# Reshaping a nanobody against an archaeal EF1B domain

A phenylalanine set in a loop, beside strands bearing a mix of hydrophobic and charged residues, was the most distinctive feature of this site. The target was the guanine nucleotide exchange domain-containing protein of translation elongation factor EF1B (beta/delta subunit) from the DPANN group, and the binder was a 119-residue nanobody. However plausible, all structures and binding effects here were computed, not measured.

Target sequence: MGMAMAVYRIYPEENADLAQLVDEISKIDKVKSVQREPIAFGLEVIKVGILFDDKKDKPEETEEKIRSLAGVREMESLDVTLIS

Starting nanobody: EVQLVESGGGVVQPGGSLRLSCAASGSIGRVHIMAWYRQAPGKQRELVALIFGGRPIKSADSVKGRFTISRVNAKDTVYLQMNSLRPEDTALYYCYMLKLLLYGSEEYWGQGTLVTVSS

This is the structural model for those sequences.
């Protein structure tokens, strides 16, 4: 089984409802973790983990779904790790 | 070795204007937050204005309508335009930058530039 975990940081729009955005991201297929990450002065970003089969799945499809959500200003790839 | 370098401080009369600038002395990669803080004598350091993701998103109520934070596109330079200055704006003004890492963050502070508003 060729499974991989990709980790992203999501930069929300200034007026985004973060609780709603987390909920919407969590419903996307292959998304396995969604965590609000506080940084400074009440500002937050969202860290997202997706789990996919590196032989069958194209993570770009999941990335596009996340990127297209209202309230997502930018998406940064942080890491990709093979799990086994 | 990267340092933040502020400039533009000085002495100004009430109602005057100053423009502060801050730049990193070398490359620090992507910086996620840029801000100006100030500290008046006997007071705690306070946030004046902040850019997150390239857009201004916070400023102190006491400076709204008078101070504007901005950045130069494609540069690690941040400005603070200060208009209609008041004696209570007298403070040491610090540049701040935050870089997010995969785990944790790195903070950068300048040494400060003094603004004195005196009648």
């Amino acid at each position: 089984m060729g499974m991989a975990m990709a980790v992203y940081r999501i930069y929300p729009e200034e007026n985004a409802d973060l609780a709603q955005l987390v909920d919407e991201i969590s419903k996307i297929d292959k998304v396995k973790s969604v965590q609000r990450e506080p940084i400074a002065f009440g500002l937050e970003v969202i860290k997202v983990g997706i789990l996919f089969d590196d032989k069958k799945d194209k993570p770009e499809e999941t990335e596009e779904k996340i990127r297209s959500l209202a309230g997502v200003r930018e998406m940064e790839s942080l890491d990709v790790t093979l799990i086994s | 070795e990267v340092q933040l370098v502020e400039s533009g401080g000085g002495v100004v009369q009430p109602g005057g204007s100053l423009r502060l600038s801050c730049a990193a002395s070398g490359s620090i990669g992507r910086v996620h937050i840029m801000a100006w803080y100030r500290q008046a004598p006997g007071k705690q350091r306070e946030l004046v204005a902040l850019i997150f993701g390239g857009r201004p998103i916070k400023s102190a109520d006491s400076v709204k309508g008078r101070f504007t934070i901005s950045r130069v596109n494609a540069k690690d330079t941040v400005y603070l335009q200060m208009n209609s200055l008041r004696p209570e704006d007298t403070a040491l003004y610090y540049c701040y930058m935050l870089k997010l890492l995969l785990y944790g963050s790195e903070e950068y502070w300048g040494q400060g530039t003094l603004v004195t508003v005196s009648s």

Residues are numbered sequentially along each chain, not by an antibody scheme, and belong to the binder unless assigned to the target. Each step modified the best design so far, called the reference.

## Step 1: F52Y + L100I

F52 in CDR2 gained a hydroxyl, and L100 in CDR3 became its beta-branched isomer. Neither had assignable contacts, since the starting nanobody could not be placed reliably on the target. The predicted effect on binding was negligible. The placement stayed uncertain, and the starting design remained the reference.

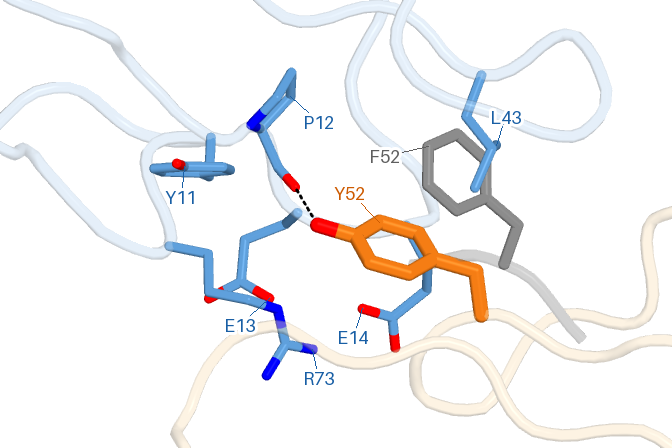
F52Y near target Y11, L43 and R73, with the old binder laid onto the new pose, the old side chain gray, the new one orange and target residues blue. Only one of the repeated predictions is pictured each time, with dashes for its possible hydrogen bonds; the description keeps to bonds found in a majority of the models.

## Step 2: R30P + L98V

These substitutions put proline into CDR1 and shortened a CDR3 leucine, again at positions without known partners. The variant was predicted to bind more loosely and was dropped. It had no dependable pose to explain why.

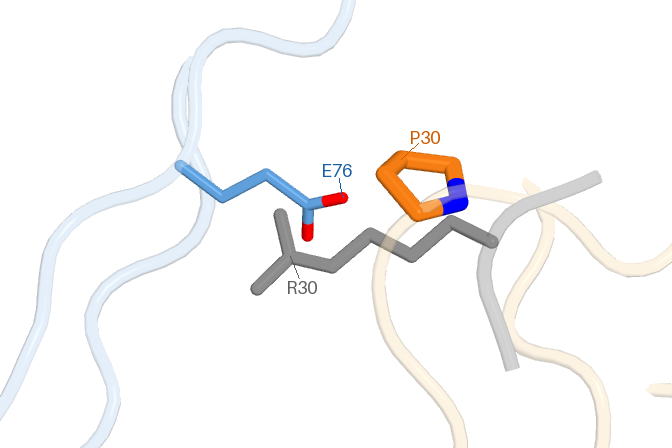
R30P near target E76, with the old binder laid onto the new pose.

## Step 3: L102F + S105E

CDR3 received an aromatic ring and a carboxylate in place of two residues with no established contacts. Predicted affinity was higher, and the variant became the reference.

A credible pose now emerged. F102 rested against target V7 and L78 and made a backbone hydrogen bond to target K47, while E105 hydrogen-bonded to the backbone of target A40. A broad ring on two aliphatic strand residues may have anchored the loop, although either substitution could have been responsible.

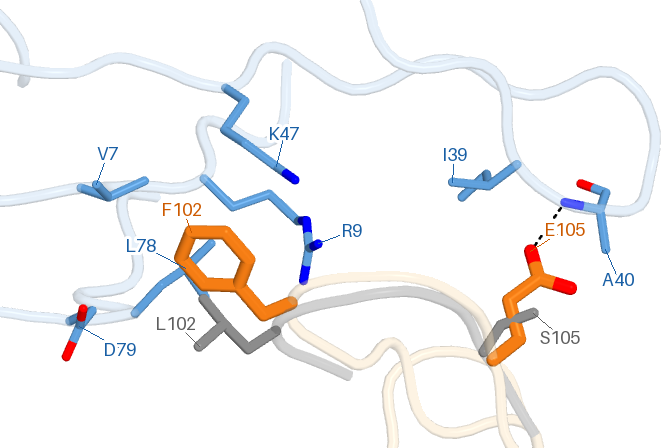
L102F + S105E with target V7, A40, K47 and L78.

## Step 4: Y96F

Y96 in CDR3, which lay against target F41, the loop phenylalanine, lost its hydroxyl. The modelled interaction became neither clearly stronger nor weaker, so tyrosine stayed. F96 kept the contact, and framework Y37 also met target F41. The hydroxyl apparently added little.

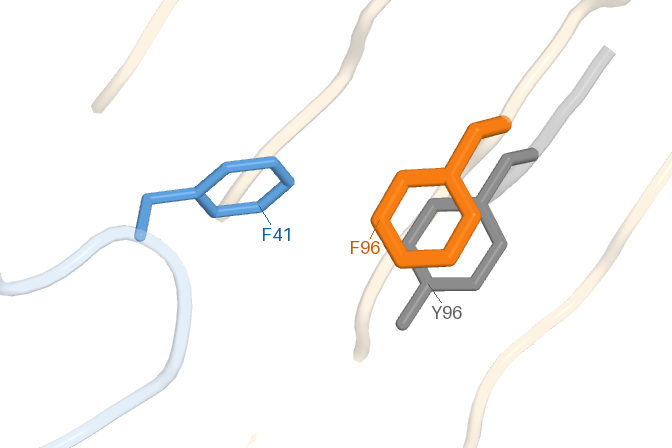
Y96F beside target F41.

## Step 5: L101N + E105A

In CDR3, L101 had made a backbone hydrogen bond to target R9, and E105 had bonded to the backbone of target A40. According to the model, replacing them with asparagine and alanine probably lowered affinity, and the pair was discarded. The pose became uncertain again. Alanine cannot form a side-chain hydrogen bond, which may have contributed, but L101N was not tested separately.

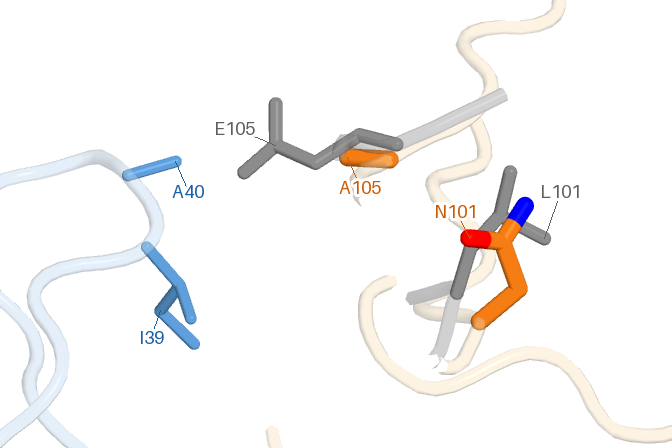
L101N + E105A with target I39 and A40.

## Step 6: F102L + Y103D

F102, seated on target V7 and L78, reverted to leucine, while Y103, which only grazed target K47, became aspartate. The predicted effect was unfavorable, and the reference stood. No reliable pose remained even with E105 present, consistent with an anchoring role for the ring at 102, though Y103D may have shared the blame.

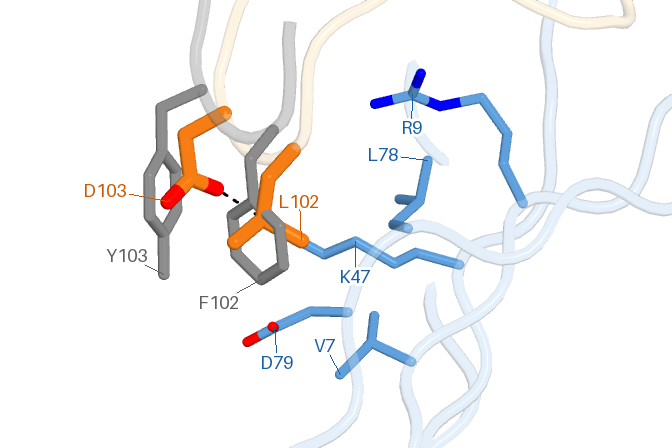
F102L + Y103D with target V7, K47 and L78.

## Step 7: G53L + E106V

G53 in CDR2 had scarcely reached target R73, and E106 in CDR3 had no lasting partner. With leucine and valine there, the nanobody was predicted to bind more tightly, and both substitutions were carried forward.

L53 nestled against target Y11, R73 and E74, with a backbone hydrogen bond to that arginine. Leucine can cover both an aromatic ring and the aliphatic stems of charged residues. This made it the likelier contributor, since V106 still made no steady contact.

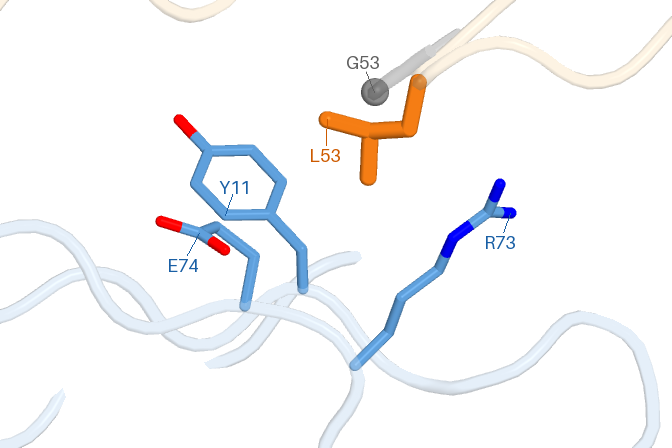
G53L with target Y11, R73 and E74.

## Step 8: L53G + Y96M

This step removed the leucine lying on target Y11, R73 and E74, and put methionine in place of the tyrosine beside target F41. Computed affinity was lower than that of the reference, which was retained. M96 still met target F41, whereas G53 held no stable contact, pointing to the missing leucine without isolating it.

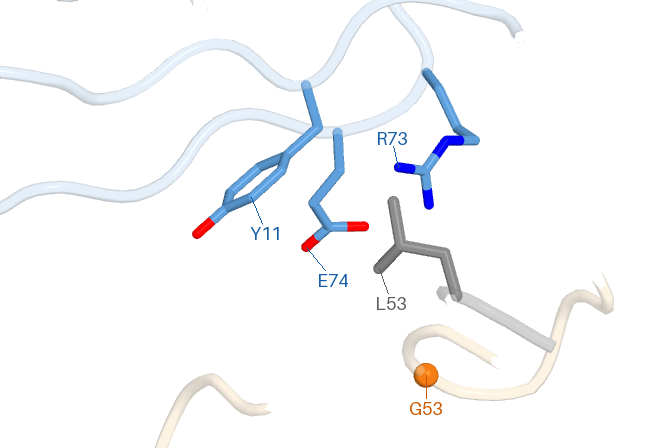
L53G with target Y11, R73 and E74.

## Step 9: F52W

F52, in contact with target Y11 and L43, was enlarged to tryptophan. The predicted interaction grew stronger, making this the new reference. W52 kept both partners and added target I39 and V45. The gain belonged to this single substitution and probably came from reaching further across the hydrophobic strand surface.

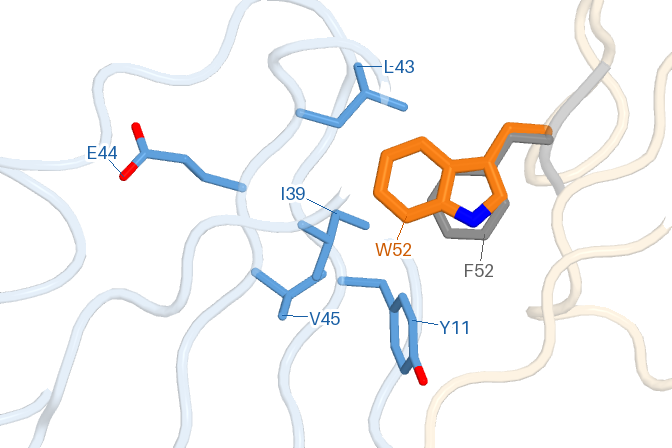
F52W with target Y11, I39, L43 and V45.

## Step 10: L53W

Neighboring L53, then touching target Y11 and R73, also became tryptophan. The model indicated a large fall in affinity, so leucine stayed. W53 lay against target R73 and E74, but had lost target Y11 and the backbone hydrogen bond to the arginine. The indole was probably too bulky to sit where leucine had.

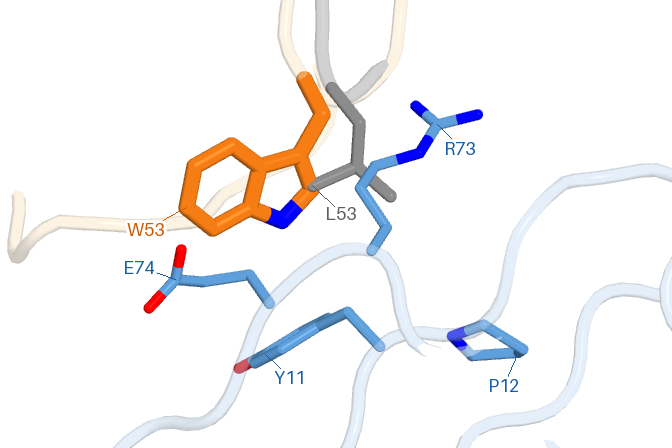
L53W with target Y11, R73 and E74.

## Step 11: L98S + L100F

L98, which brushed target A40 and F41, became serine, and L100, which lay on target R9, Y11 and I39, became phenylalanine. The computed effect was strongly unfavorable, and neither was kept.

S98 had no persistent contact, F100 lost target R9, and K58 in CDR2 lost its hydrogen bond to the backbone of target F41. Either substitution could have disturbed the fit.

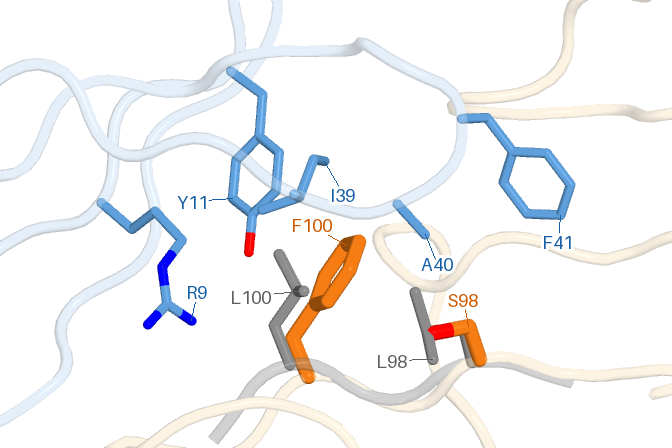
L98S + L100F with target R9, Y11, I39, A40 and F41.

## Step 12: L100F

Here only the leucine on target R9, Y11 and I39 was replaced. The nanobody was predicted to bind far more loosely, and the reference held. Of those partners F100 retained only I39, while F102 lost its contact with target V7 and its backbone bond to target K47. L100F was thus damaging by itself, perhaps because the rigid ring displaced the adjoining stretch of CDR3.

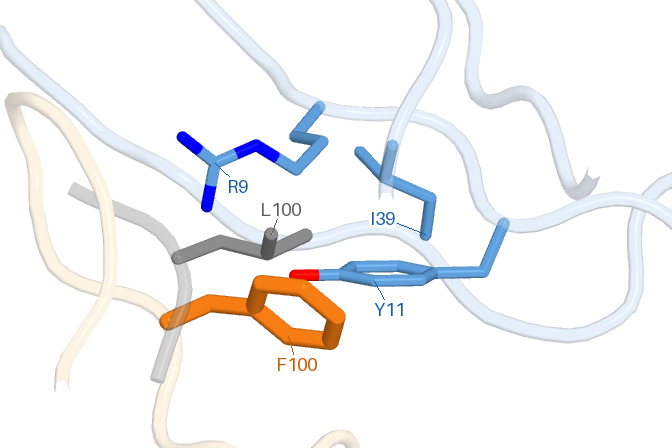
L100F with target R9, Y11 and I39.

## Step 13: Y96G + L98H

Y96 had leaned on target F41, with L98 lightly touching target A40 and F41. With glycine and histidine in their places, predicted affinity was much lower, and the variant was set aside.

H98 reached target F41, but G96 had no stable partner and the pose shifted. V31 met target E74, and R55 moved from target R73 to target E14, giving up its salt bridge with target E13. Changing the side chains around the loop phenylalanine seemed to unsettle the wider interface.

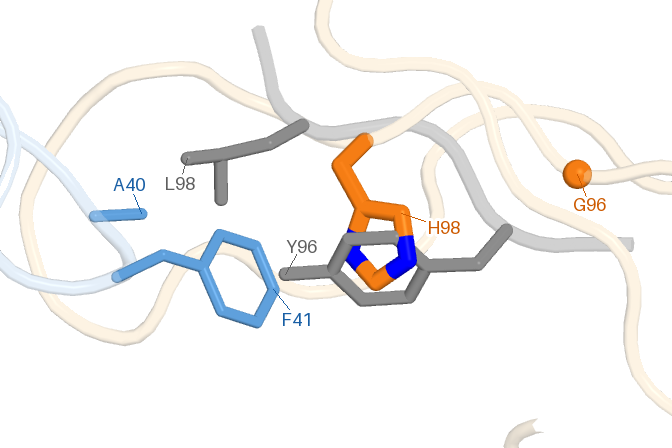
Y96G + L98H with target A40 and F41.

## Step 14: I33V + L98A

Two aliphatic residues were shortened: I33 in CDR1, which touched target F41, and L98, at the edge of target A40 and F41. The modelled interaction was much weaker, and the pair was rejected. V33 still met the phenylalanine, while A98 only skimmed target A40. Such modest contact changes did not explain so large a loss, though the original residues may also have supported the binder's own loops.

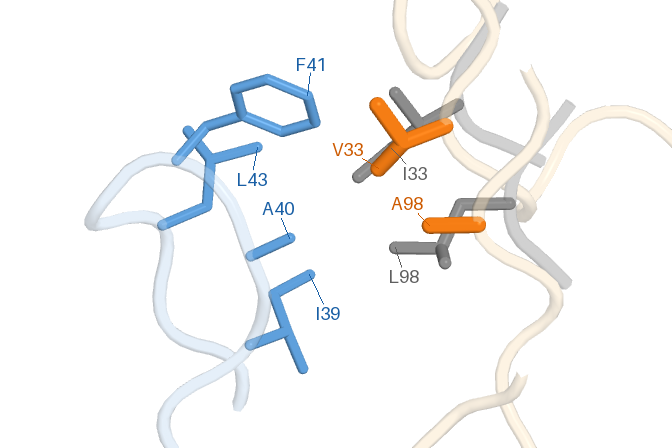
I33V + L98A with target I39, A40, F41 and L43.

## Step 15: W52F + L53N

W52 had spanned target Y11, I39, L43 and V45, and L53 had engaged target Y11 and R73. By the model's estimate, phenylalanine and asparagine cut affinity sharply, leaving the reference unchanged.

F52 reached only target Y11, and N53 made just glancing contact with target R73 and E74, without the backbone bond. Although I57 gained target L43, CDR2 had probably surrendered too much hydrophobic coverage.

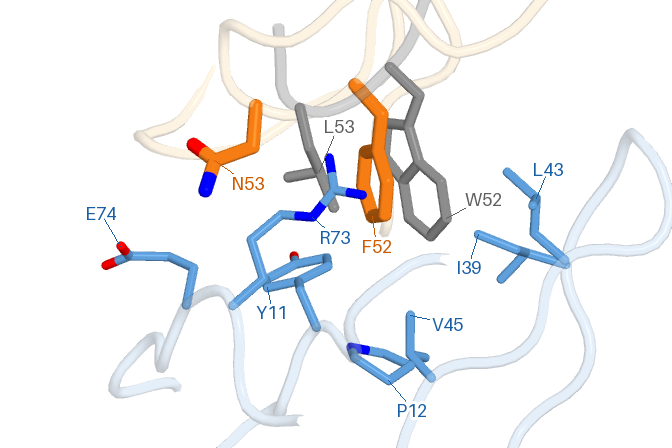
W52F + L53N with target Y11, I39, L43, V45, R73 and E74.

## Step 16: L50R + K58R

Both of these CDR2 residues had touched target F41, with K58 also hydrogen-bonding to its backbone. Two arginines had essentially no predicted effect on binding and were not adopted. R50 kept its contact, presumably through its aliphatic stem. R58 disengaged, while L98 settled onto target F41, possibly compensating.

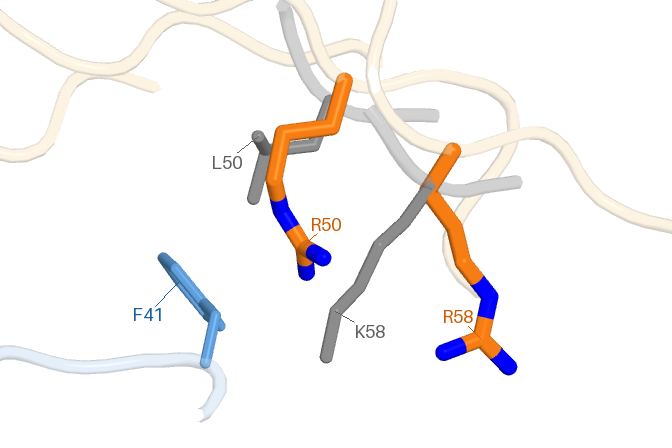
L50R + K58R around target F41.

## Step 17: M34A + W52Y

M34 in CDR1, which had no regular target contact, became alanine, and the tryptophan on target Y11, I39, L43 and V45 became tyrosine. The variant was predicted to bind more tightly and took over as the reference.

Y52 retained target I39 and L43 and added a backbone hydrogen bond to target R73. A34 remained without a partner, but nearby R30 formed a salt bridge with target E76, and H32 both touched and hydrogen-bonded to target Y11. In exchange, V31 and L100 left that tyrosine, and F102 lost a backbone bond to target R9. The smaller side chains may have let CDR1 settle differently, though their contributions could not be separated.

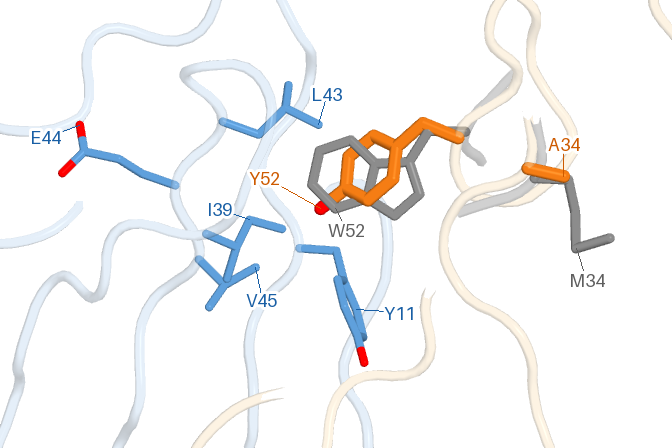
M34A + W52Y with target Y11, I39, L43 and V45.

## Step 18: Y52I + Y103E

The tyrosine covering target I39 and L43 became isoleucine, and the one just reaching target K47 became glutamate. The computed interaction was far weaker, so both tyrosines stayed.

I52 lay against target R73 and kept the backbone bond, but abandoned both hydrophobic partners. L53 lost its own bond to that arginine, and I57 lost target L43. New contacts from L47, L53 and L100 to target F41, E74 and Y11, respectively, evidently did not compensate. Because E103 remained peripheral, losing the ring at 52 seemed the likelier cause.

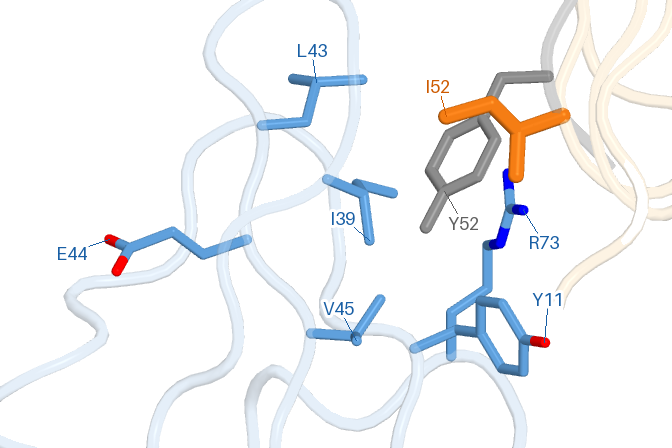
Y52I with target I39, L43 and R73.

## Step 19: K58F + F102Y

K58 had bonded to the backbone of target F41, and F102 had covered target V7 and L78. In the model, these substitutions left affinity about the same, and the reference was kept. Y102 preserved both contacts and the backbone bond to target K47. F58 found no steady partner, while framework L47 met target F41, again suggesting that the lysine's bond was dispensable.

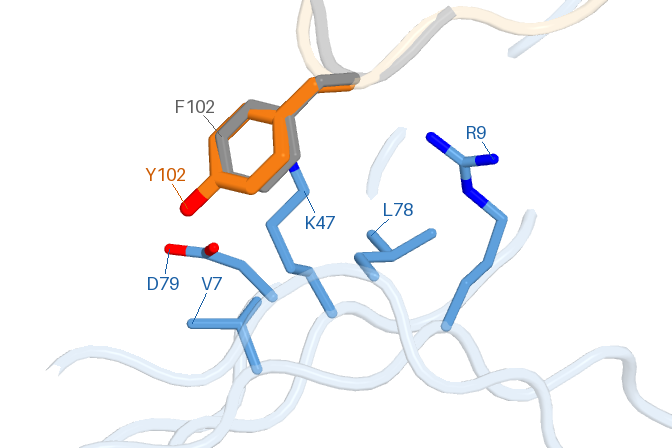
F102Y with target V7, K47 and L78.

## The resulting design

The best design came from step 17 and carried M34A + F52Y + G53L + L102F + S105E + E106V relative to the start. It was predicted to bind far better than the starting nanobody, with a confidently modelled interface.

Final nanobody: EVQLVESGGGVVQPGGSLRLSCAASGSIGRVHIAAWYRQAPGKQRELVALIYLGRPIKSADSVKGRFTISRVNAKDTVYLQMNSLRPEDTALYYCYMLKLLFYGEVEYWGQGTLVTVSS

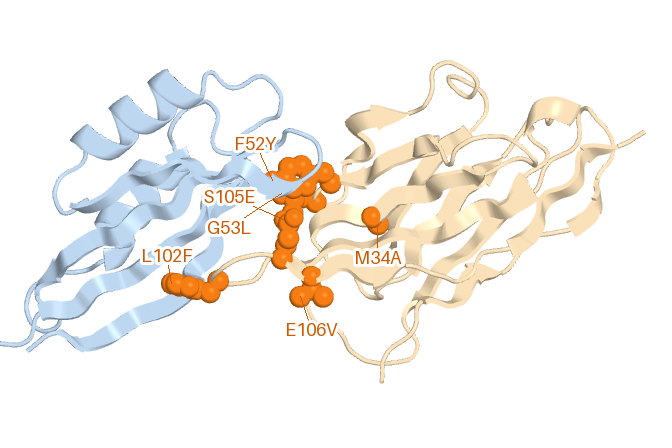
The final complex, with the target pale blue, the binder pale orange and side chains that differ from the start as orange spheres.

## What this target wants from a binder

The predictions favored hydrophobic side chains of well-matched size. Position 52 did best with an aromatic ring reaching target I39 and L43, either tryptophan or, alongside M34A, tyrosine. Position 102 suited phenylalanine, and apparently tyrosine, over target V7 and L78. Leucine was preferred at 53, against target Y11, and at 100, against target R9 and I39. Target F41 was surrounded by I33, L50 and an aromatic residue at 96.

Polar contacts completed the favored interface. Backbone hydrogen bonds joined positions 52 and 53 to target R73, 101 to target R9, and 102 to target K47. H32 bonded to target Y11, while R30 paired with target E74 and E76, and R55 with target E13.

The predictions argued most directly against bulky rings at 53 and 100. They also disfavored every variant that replaced L98 or put an acid at 103, although those substitutions always came with another. Positions 50 and 58 appeared more forgiving.